# Sequence changes in a minibinder against a Metanogen output domain-containing protein

The target is a bacterial Metanogen output domain-containing protein.

Target sequence: MSQPTVPLDYANSLMYELEKAFWDERGKGARFRMTKVGNQYFEEKVRPLLASAEVLDILEKIKGVLKSEKIVAEVSYSQEERLLKVSVQGCLHRPVEERMLAKGVEPFTCVPANLIVLAIEEKLDIPVELAEIKVDESGCHLLLVLFEKRPSLD

Starting sequence of the 92-residue minibinder: MTLEELVEDLEEEIEEEDDDIDEVVEDAVEKFLEDNDDDDDDVEIEDGFNGVSEDGEDRYNFKVRAKGNNKYIFIKFYRKGKKVEGSAAVSP

The two are predicted to dock like this:
């Protein structure tokens, strides 16, 4: 092995501690501070593959990146008007979410979700809100809200 | 009352009010729910945030819960000076 690697448990422990520190400082406002987590990865791995402004095409590309990079095992999604529902199985960061829940903190950020938000906002020029993160035995379930457009304040 | 009408009413009220934005939002959502025959006696902002963008633009994000129906109304506003523009969505 010619390059160093890092144990996943170590990386997740650091991520947990950083997220907990944001929560301890901001409380419920922490979610709005974490919306850009993943921007560098988006620029390098996701943006070059985006050609379509169709939401489901964007999600299919992001699903491909996440699976090929082995960040997640599977992504499924559906859209009902302005509601985009995404389910993620086998996420590398699942232990972070579990530790947060064990401390009584509802999950408030998700890198796969942040990549989706960044992509849709860039390609469609609309606001997107990561409204819910629900974790259960079947996976991590995300609700994203697609707003119509950012109005001009003239 | 439609969701679009709720947003328009909030835009007007928020343009006139520089304090108590949370209360304005709660009252308007309560009225919206009453007008749509949702039997809910309790409304709560679960998440709220404002921030300033590069152009001095304030952002407001609200996740408002109607406890009786377990329904969420998501509201986002942008304010620059005295002008406010917004958007909303309802979860099932």
């Amino acid at each position: 092995m010619s390059q160093p690697t890092v144990p996943l448990d170590y990386a997740n422990s650091l991520m947990y501690e950083l997220e907990k520190a944001f929560w301890d400082e901001r409380g419920k406002g922490a979610r709005f501070r974490m919306t850009k987590v993943g921007n560098q990865y988006f620029e390098e791995k996701v943006r070059p593959l985006l050609a379509s402004a169709e939401v489901l095409d964007i999600l299919e590309k992001i699903k491909g990146v996440l699976k090929s990079e082995k960040i997640v095992a599977e992504v499924s999604y559906s859209q009902e008007e302005r509601l985009l529902k995404v389910s993620v199985q086998g996420c590398l960061h699942r232990p972070v979410e579990e530790r947060m829940l064990a401390k009584g903190v509802e999950p408030f950020t998700c890198v796969p979700a942040n990549l989706i938000v960044l992509a849709i906002e860039e390609k469609l020029d609309i606001p997107v809100e990561l409204a819910e993160i629900k974790v259960d035995e079947s996976g991590c379930h995300l609700l994203l809200v697609l707003f119509e457009k950012r109005p001009s304040l003239d | 009352m439609t969701l679009e009408e709720l947003v328009e009413d909030l835009e007007e009220e928020i343009e006139e009010e520089d304090d108590d934005i949370d209360e304005v939002v709660e009252d308007a959502v309560e009225k919206f729910l009453e007008d749509n025959d949702d039997d809910d006696d309790d409304v709560e902002i679960e998440d709220g945030f404002n921030g300033v963008s590069e152009d001095g633009e304030d952002r407001y994000n609200f996740k408002v819960r109607a406890k009786g129906n377990n329904k969420y109304i998501f509201i986002k506003f942008y304010r620059k000076g005295k002008k406010v523009e917004g958007s909303a969505a309802v979860s099932p």

Every structure and every effect on binding described here comes from computation, with no experiment behind it.

Trial 1. The changes p.Lys63Ile + p.Phe74Met + p.Gly86Val alter the binder's second, third and fourth strands. The old residues have no assignable partners, because the starting design cannot be placed reliably on the target. The variant underperforms that design in silico. It too lacks a dependable placement, so contacts cannot explain the result. The starting design remains the parent sequence, meaning the best design so far, on which each trial builds.

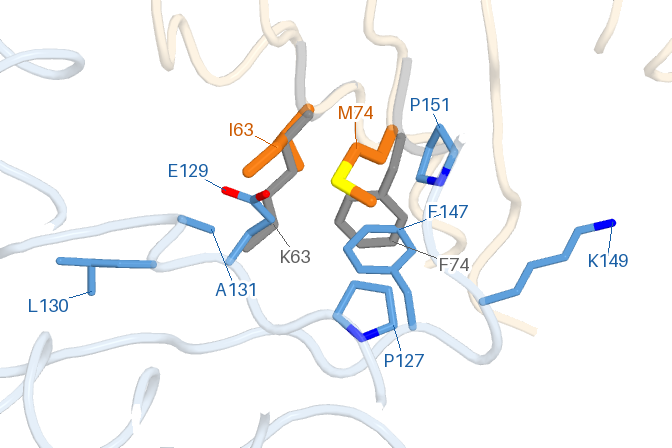
The changes p.Phe74Met + p.Lys63Ile near target Glu129, Ala131 and Phe147, with the old binder laid onto the new pose (old side chains gray, new ones orange, target residues blue). Here and below, any dashes link polar atoms that lie close in one sampled model; some don't hold up in repeat predictions, and the text doesn't count them.

Trial 2. In the second strand, p.Glu57Gln replaces an acid that has no defined partner with a neutral amide. The variant performs on a par with the parent sequence in silico and is not kept. Its position on the target is still uncertain.

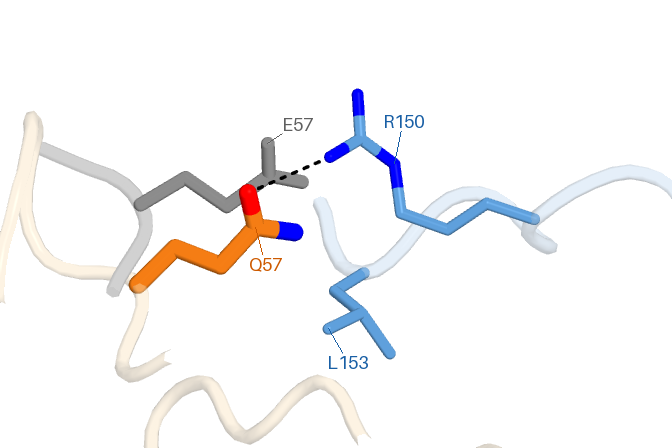
The change p.Glu57Gln, with target Arg150 and Leu153.

Trial 3. The change p.Phe49Gly strips the first strand of an aromatic side chain whose contacts are likewise unknown. Performance in silico is essentially unchanged, and the phenylalanine stays. With neither design reliably docked, the tie says little about what this ring could contribute to a formed interface.

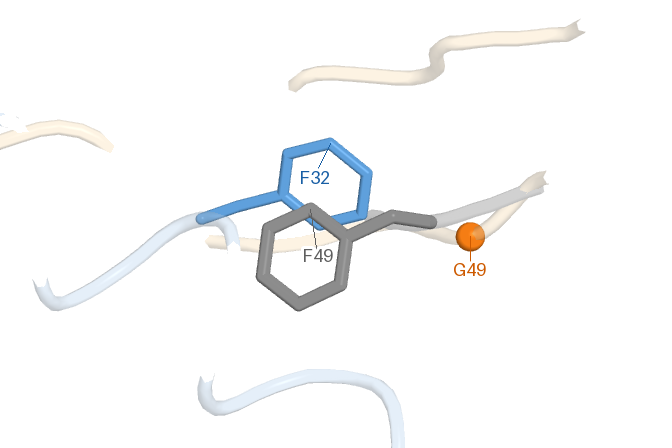
The change p.Phe49Gly near target Phe32, with the old binder laid onto the new pose.

Trial 4. The pair p.Asn61Asp + p.Ser91Thr adds a negative charge to the second strand and a methyl group to the binder's terminal loop, at positions without established contacts. This variant outperforms the parent sequence in silico and takes its place. A credible complex now appears: binder Asp61 rests against Phe32 in a target helix, while binder Thr91 grazes Leu83, Leu143 and Val145 on the target's strands. The added methyl may suit that nonpolar patch, but neither change can be credited alone.

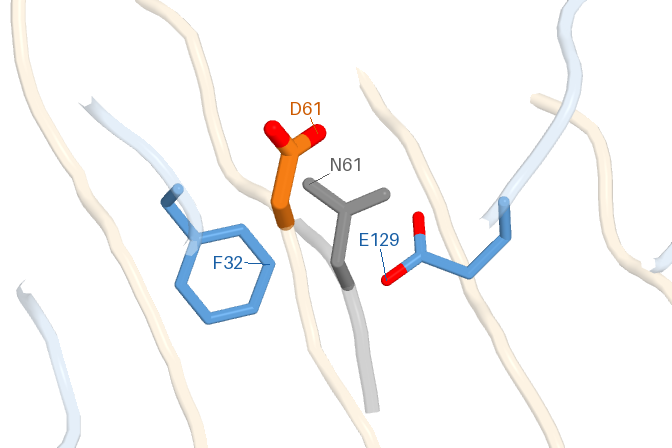
The change p.Asn61Asp, with target Phe32 and Glu129.

Trial 5. Both positions in p.Phe49Leu + p.Asp61Thr face the target helix, where binder Phe49 lies against target Phe32 and Arg33, and binder Asp61 also meets Phe32. In silico, the pair underperforms the parent sequence. The binder no longer has a well-defined placement, which suggests that the target's Phe32 ring needs the aromatic neighbor, the aspartate, or both.

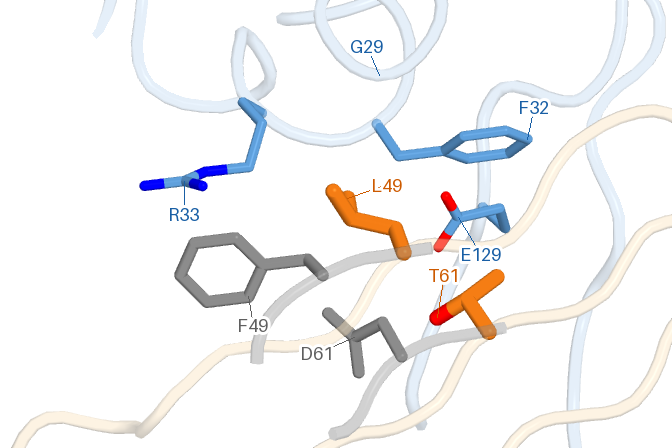
The changes p.Phe49Leu + p.Asp61Thr, with target Gly29, Phe32 and Arg33.

Trial 6. The set p.Phe74Tyr + p.Glu85Leu + p.Ser87Asp spans the third and fourth strands. Binder Phe74 covers target Glu129, Ala131 and Phe147, and binder Glu85 lies along Pro151, Ser152 and Leu153 in the target's C-terminal tail. Binder Ser87 contacts target Lys149 and Pro151 and hydrogen-bonds to the Lys149 backbone. The combination underperforms in silico, and its docking becomes uncertain. An extra hydroxyl could crowd position 74, and a charged aspartate cannot donate a hydrogen bond as serine can, but the individual effects are unresolved.

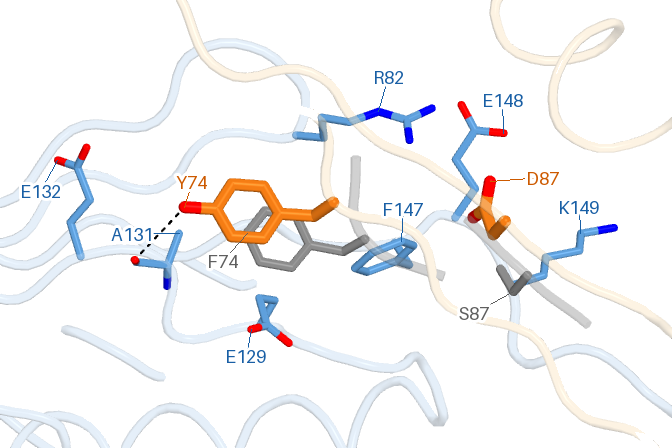
The changes p.Phe74Tyr + p.Ser87Asp, with target Glu129, Ala131, Phe147 and Lys149.

Trial 7. The change p.Gly68Lys puts a long, positive side chain at a binder loop position that has no persistent contact with the target. The variant outperforms the parent sequence in silico by a wide margin and is carried forward. Lys68 makes no lasting contact either, but the interface shifts elsewhere. Binder Glu46 settles against target Lys28, and binder Lys76 against target Glu129. Binder Asp47 loses its close fit with target Lys28 and its salt bridge to target Arg31, and binder Lys63 moves away from that arginine. The benefit is presumably indirect, perhaps through loop shape or the charge of this very acidic binder; the contacts do not settle the cause.

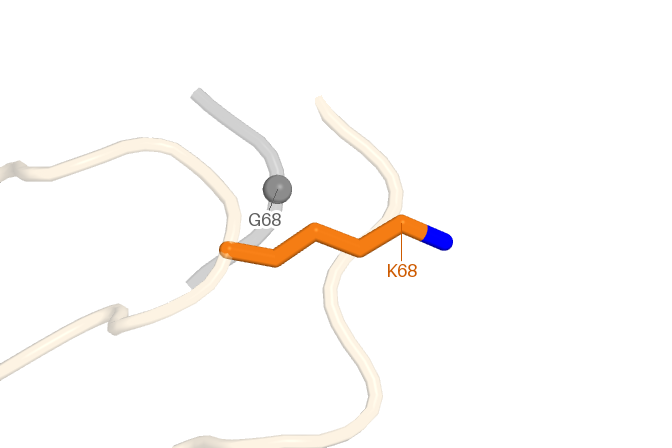
The change p.Gly68Lys, with no target residue near enough to be drawn.

Trial 8. With p.Glu46Ala + p.Lys76Leu + p.Gly86Ala, three strand positions receive nonpolar side chains. Binder Glu46 leans on target Lys28, and binder Gly86 skims target Lys149 and Pro151. Binder Lys76 lies across target Pro127, Glu129 and Phe147, forming a salt bridge with the glutamate. The result underperforms severely in silico, with no trustworthy complex. Lysine offers both a hydrocarbon stem and a charged tip, so its loss is a plausible cause, though one not tested separately.

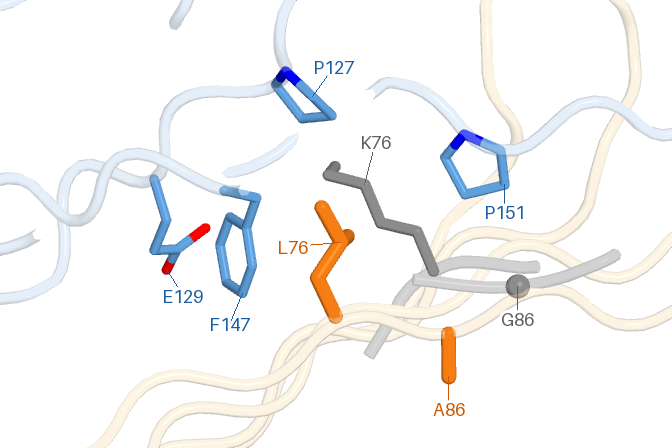
The changes p.Lys76Leu + p.Gly86Ala, with target Pro127, Glu129, Phe147 and Pro151.

Trial 9. The change p.Asp47Gly removes a first-strand side chain that lightly contacts target Lys28, Gly29, Arg31 and Phe32. The glycine variant underperforms the parent sequence in silico. Gly47 retains only a glancing contact with target Phe32, and the salt bridge from binder Glu85 to target Lys149 disappears. An acid probably suits this positively charged helix, and glycine may also loosen the strand.

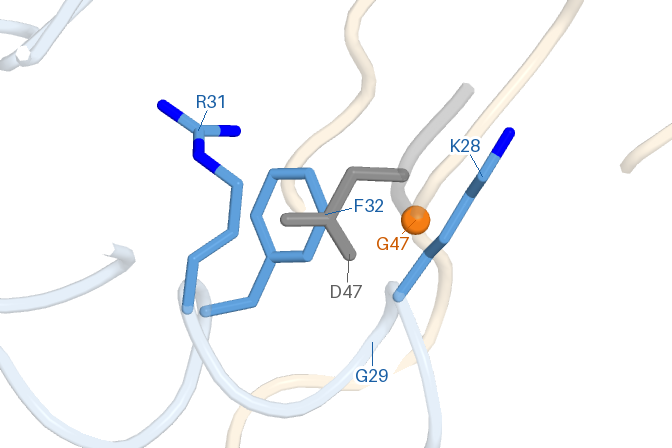
The change p.Asp47Gly, with target Lys28, Gly29, Arg31 and Phe32.

Trial 10. Consecutive third-strand residues are replaced in p.Lys76Pro + p.Phe77His + p.Tyr78Trp. Binder Lys76 pairs with target Glu129 beside Pro127 and Phe147, binder Phe77 has no regular target partner, and binder Tyr78 rests on target Pro151 and Leu153. In silico this set greatly underperforms, and the binder cannot be positioned with confidence. Proline lacks the backbone NH used in strand pairing and also removes the positive charge, making it a likely contributor, although the other changes may share responsibility.

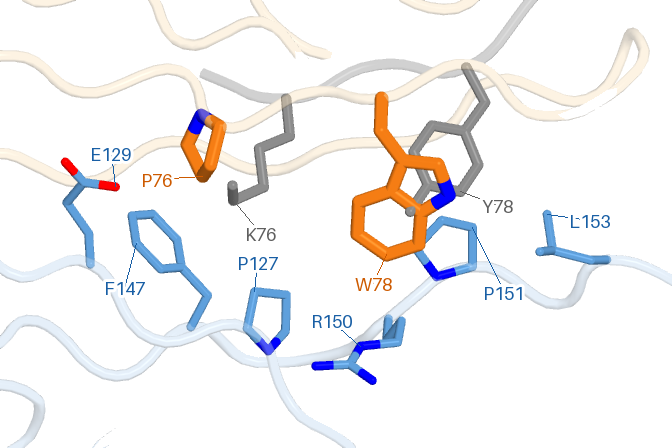
The changes p.Lys76Pro + p.Tyr78Trp, with target Glu129, Phe147, Pro151 and Leu153.

Trial 11. The change p.Glu85Thr shortens a fourth-strand residue that forms a salt bridge with target Lys149 and runs along target Pro151, Ser152 and Leu153. Threonine underperforms the parent glutamate in silico by a large margin. It hydrogen-bonds to the backbone of target Pro151 and stays against Pro151 and Leu153, but gives up the salt bridge and the Ser152 contact. Charge need not be the whole explanation, since a side chain branched so close to the backbone may fit poorly against this tail.

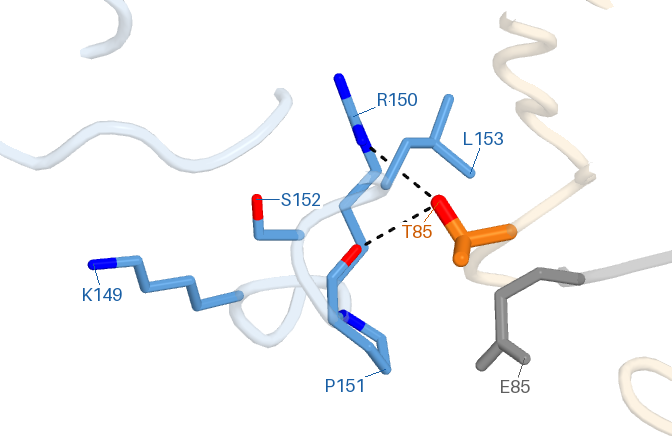
The change p.Glu85Thr, with the target stretch from Lys149 to Leu153.

Trial 12. The pair p.Tyr78Phe + p.Lys83Met removes a hydroxyl from the ring lying on target Pro151 and Leu153, and a charge from a fourth-strand residue that just reaches Leu153. The variant underperforms in silico. Binder Phe78 keeps both partners, and binder Met83 sits more closely against target Leu153, so the contacts do not account for the decline.

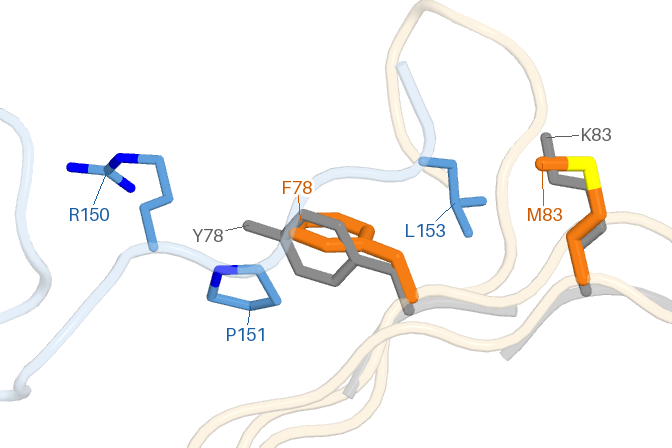
The changes p.Tyr78Phe + p.Lys83Met, with target Arg150, Pro151 and Leu153.

Trial 13. The change p.Val84Leu lengthens a fourth-strand side chain in marginal contact with target Leu153. It underperforms the parent sequence heavily in silico. Leu84 has no consistent target contact. Binder Asp47 gains a salt bridge to target Arg31, but the bridges from binder Glu44 to target Lys28 and from binder Glu85 to target Lys149 are lost. Valine favors strand geometry more than leucine does, so it may help hold the sheet in a shape that meets both helix and tail.

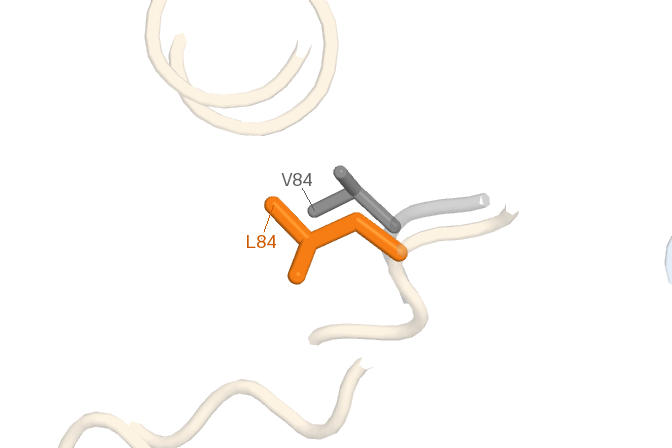
The change p.Val84Leu, with the old binder laid onto the new pose and no target residue near enough to be drawn.

Trial 14. The set p.Asp47Trp + p.Lys76Leu + p.Val90Met involves three parts of the site. Binder Asp47 brushes the target helix, binder Lys76 contacts target Pro127, Glu129 and Phe147, and binder Val90 grazes target Val145. In silico, the variant underperforms the parent sequence. Trp47 only skims target Gly29 and Phe32, Leu76 meets target Pro127, Phe147 and Pro151 without the Glu129 salt bridge, and Met90 finds no stable partner. Binder Glu46 gains a salt bridge to target Arg31 and contact with Phe32, and binder Glu57 pairs with target Arg150, while binder Glu85 and Ser87 lose their polar links to target Lys149. The added nonpolar surface apparently fails to repay the polar interactions given up.

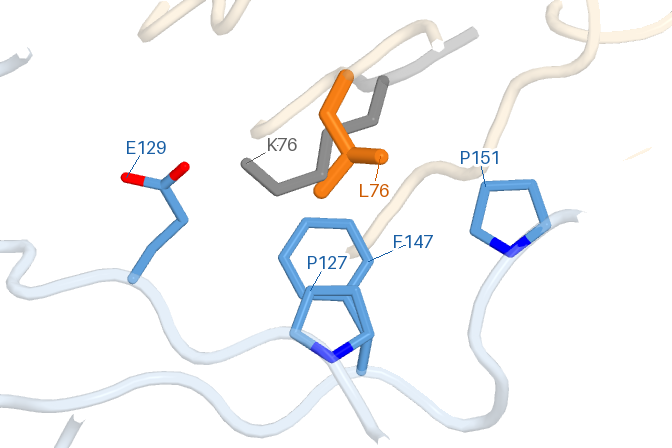
The change p.Lys76Leu, with target Pro127, Glu129, Phe147 and Pro151.

Trial 15. Both residues in p.Glu57Ala + p.Ser87Pro face the target's tail. Binder Glu57 lies against target Leu153, while binder Ser87 meets target Phe147, Lys149 and Pro151 and hydrogen-bonds to the Lys149 backbone. The pair underperforms sharply in silico and yields no reliable arrangement of the two chains. Proline probably removes that hydrogen bond and distorts the fourth strand, though a cost from the alanine cannot be excluded.

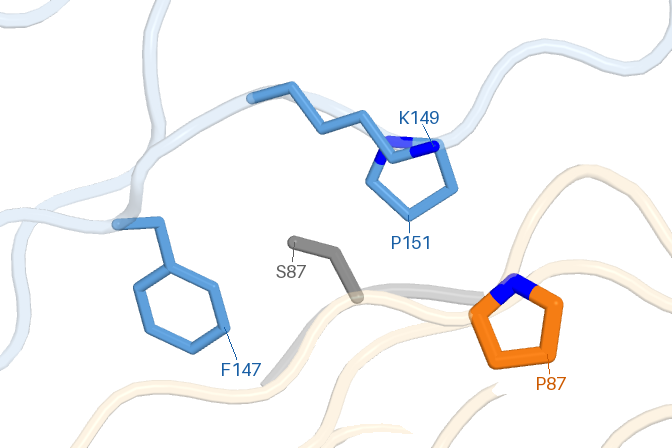
The change p.Ser87Pro near target Phe147, Lys149 and Pro151, with the variant laid onto the earlier design's pose.

Trial 16. In p.Lys63Arg + p.Glu85Ser, the outgoing lysine contacts target Ala131 and hydrogen-bonds to its backbone, and the outgoing glutamate pairs with target Lys149 while lying along Pro151 to Leu153. Together the changes outperform the parent sequence in silico, and both are adopted. Binder Arg63 hydrogen-bonds to the backbones of target Leu130 and Ala131 and rests against target Ala131 and Arg31, despite the latter's like charge. Binder Ser85 keeps contact with target Pro151 to Leu153 and hydrogen-bonds to the Ser152 backbone. Elsewhere, binder Tyr78 reaches target Arg150, binder Arg65 nears the similarly charged target Lys28, and binder Lys76 loses its close packing with target Glu129. The added backbone bonds may explain the gain, and unbranched serine may fit where threonine does not, but the arginine could also be masking a cost at position 85.

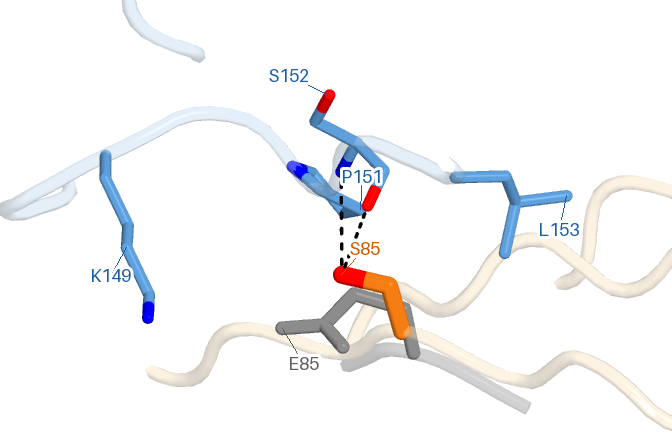
The change p.Glu85Ser, with target Lys149, Pro151, Ser152 and Leu153.

Trial 17. The set p.Gly48Asp + p.Tyr78Leu + p.Gly86Ala replaces two strand glycines and an aromatic residue. Binder Gly48 lightly contacts target Phe32, binder Tyr78 covers target Arg150, Pro151 and Leu153, and binder Gly86 skims target Lys149 and Pro151. The variant outperforms the parent sequence in silico and replaces it. Asp48 makes a backbone hydrogen bond with target Arg33, Leu78 retains target Pro151 and Leu153, and Ala86 keeps the same faint contacts. Binder Asp47 gains a hydrogen bond to the backbone of target Arg31 and a salt bridge to Arg33, and binder Asn70 hydrogen-bonds to target Glu132. Target Lys28 loses both its contact with binder Glu46 and its proximity to binder Arg65. Closer polar engagement of the basic helix, perhaps helped by less flexible strands, is a reasonable explanation, although no single change is isolated.

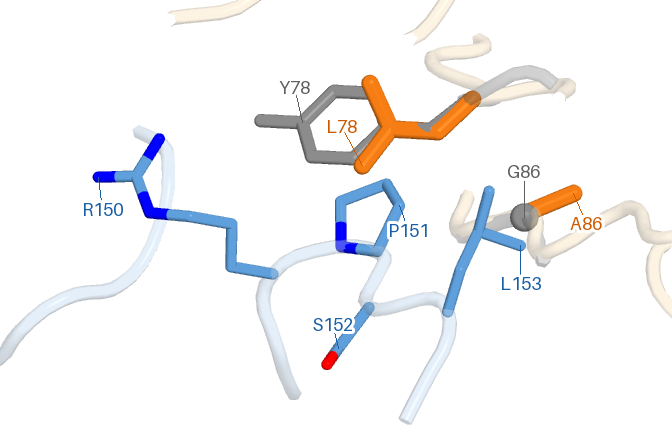
The changes p.Tyr78Leu + p.Gly86Ala, with target Arg150, Pro151, Ser152 and Leu153.

The best design overall is that of trial 17, which carries p.Gly48Asp + p.Asn61Asp + p.Lys63Arg + p.Gly68Lys + p.Tyr78Leu + p.Glu85Ser + p.Gly86Ala + p.Ser91Thr. It far outperforms the starting design in silico, and its interface is predicted with confidence.

Final sequence: MTLEELVEDLEEEIEEEDDDIDEVVEDAVEKFLEDNDDDDDDVEIEDDFNGVSEDGEDRYDFRVRAKKNNKYIFIKFLRKGKKVSASAAVTP

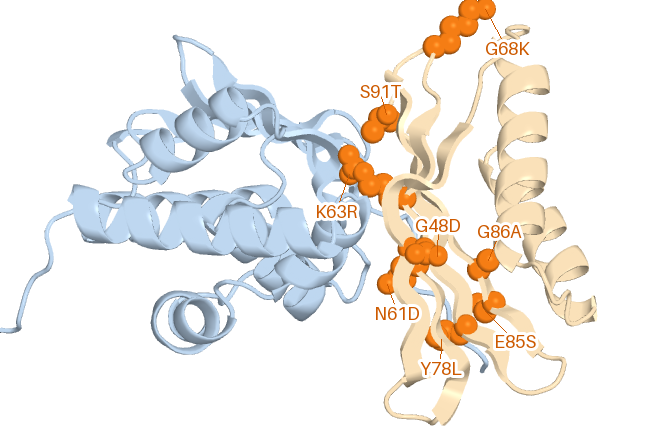
The whole final complex, with the target pale blue, the binder pale orange and the side chains that differ from the start as orange spheres.

The predictions favor a binder whose sheet engages the target's helix, strands and tail together. At the basic helix they favor acids around an aromatic contact. Binder Glu44 and Asp47 form salt bridges with target Lys28 and Arg33, binder Asp48 adds a backbone hydrogen bond, and binder Phe49, Asp61 and Arg63 gather around target Phe32.

Along the target's strands, the favored design combines hydrogen bonding with nonpolar cover. It has a long donor at binder position 63 for the backbone of target Leu130 and Ala131, a phenyl ring at 74 against target Ala131 and Phe147, and a lysine at 76 to pair with target Glu129. Binder Asn70 and Tyr72 meet target Glu132, while the compact binder residues Ala89, Thr91 and Pro92 cover target Val145, Leu143 and Leu83. At the tail, the predictions favor leucine at binder position 78 against target Pro151 and Leu153, with serines at 85 and 87 bonding to the target backbone. Binder Lys68 and Val84 are strongly preferred to the alternatives tried, despite making little or no contact.

The single changes that the predictions disfavor are glycine at binder position 47, leucine at 84 and threonine at 85. Evidence from combined changes, which is less certain, also argues against prolines within the contacting strands and against trading charged interface residues, particularly binder Lys76, for nonpolar ones.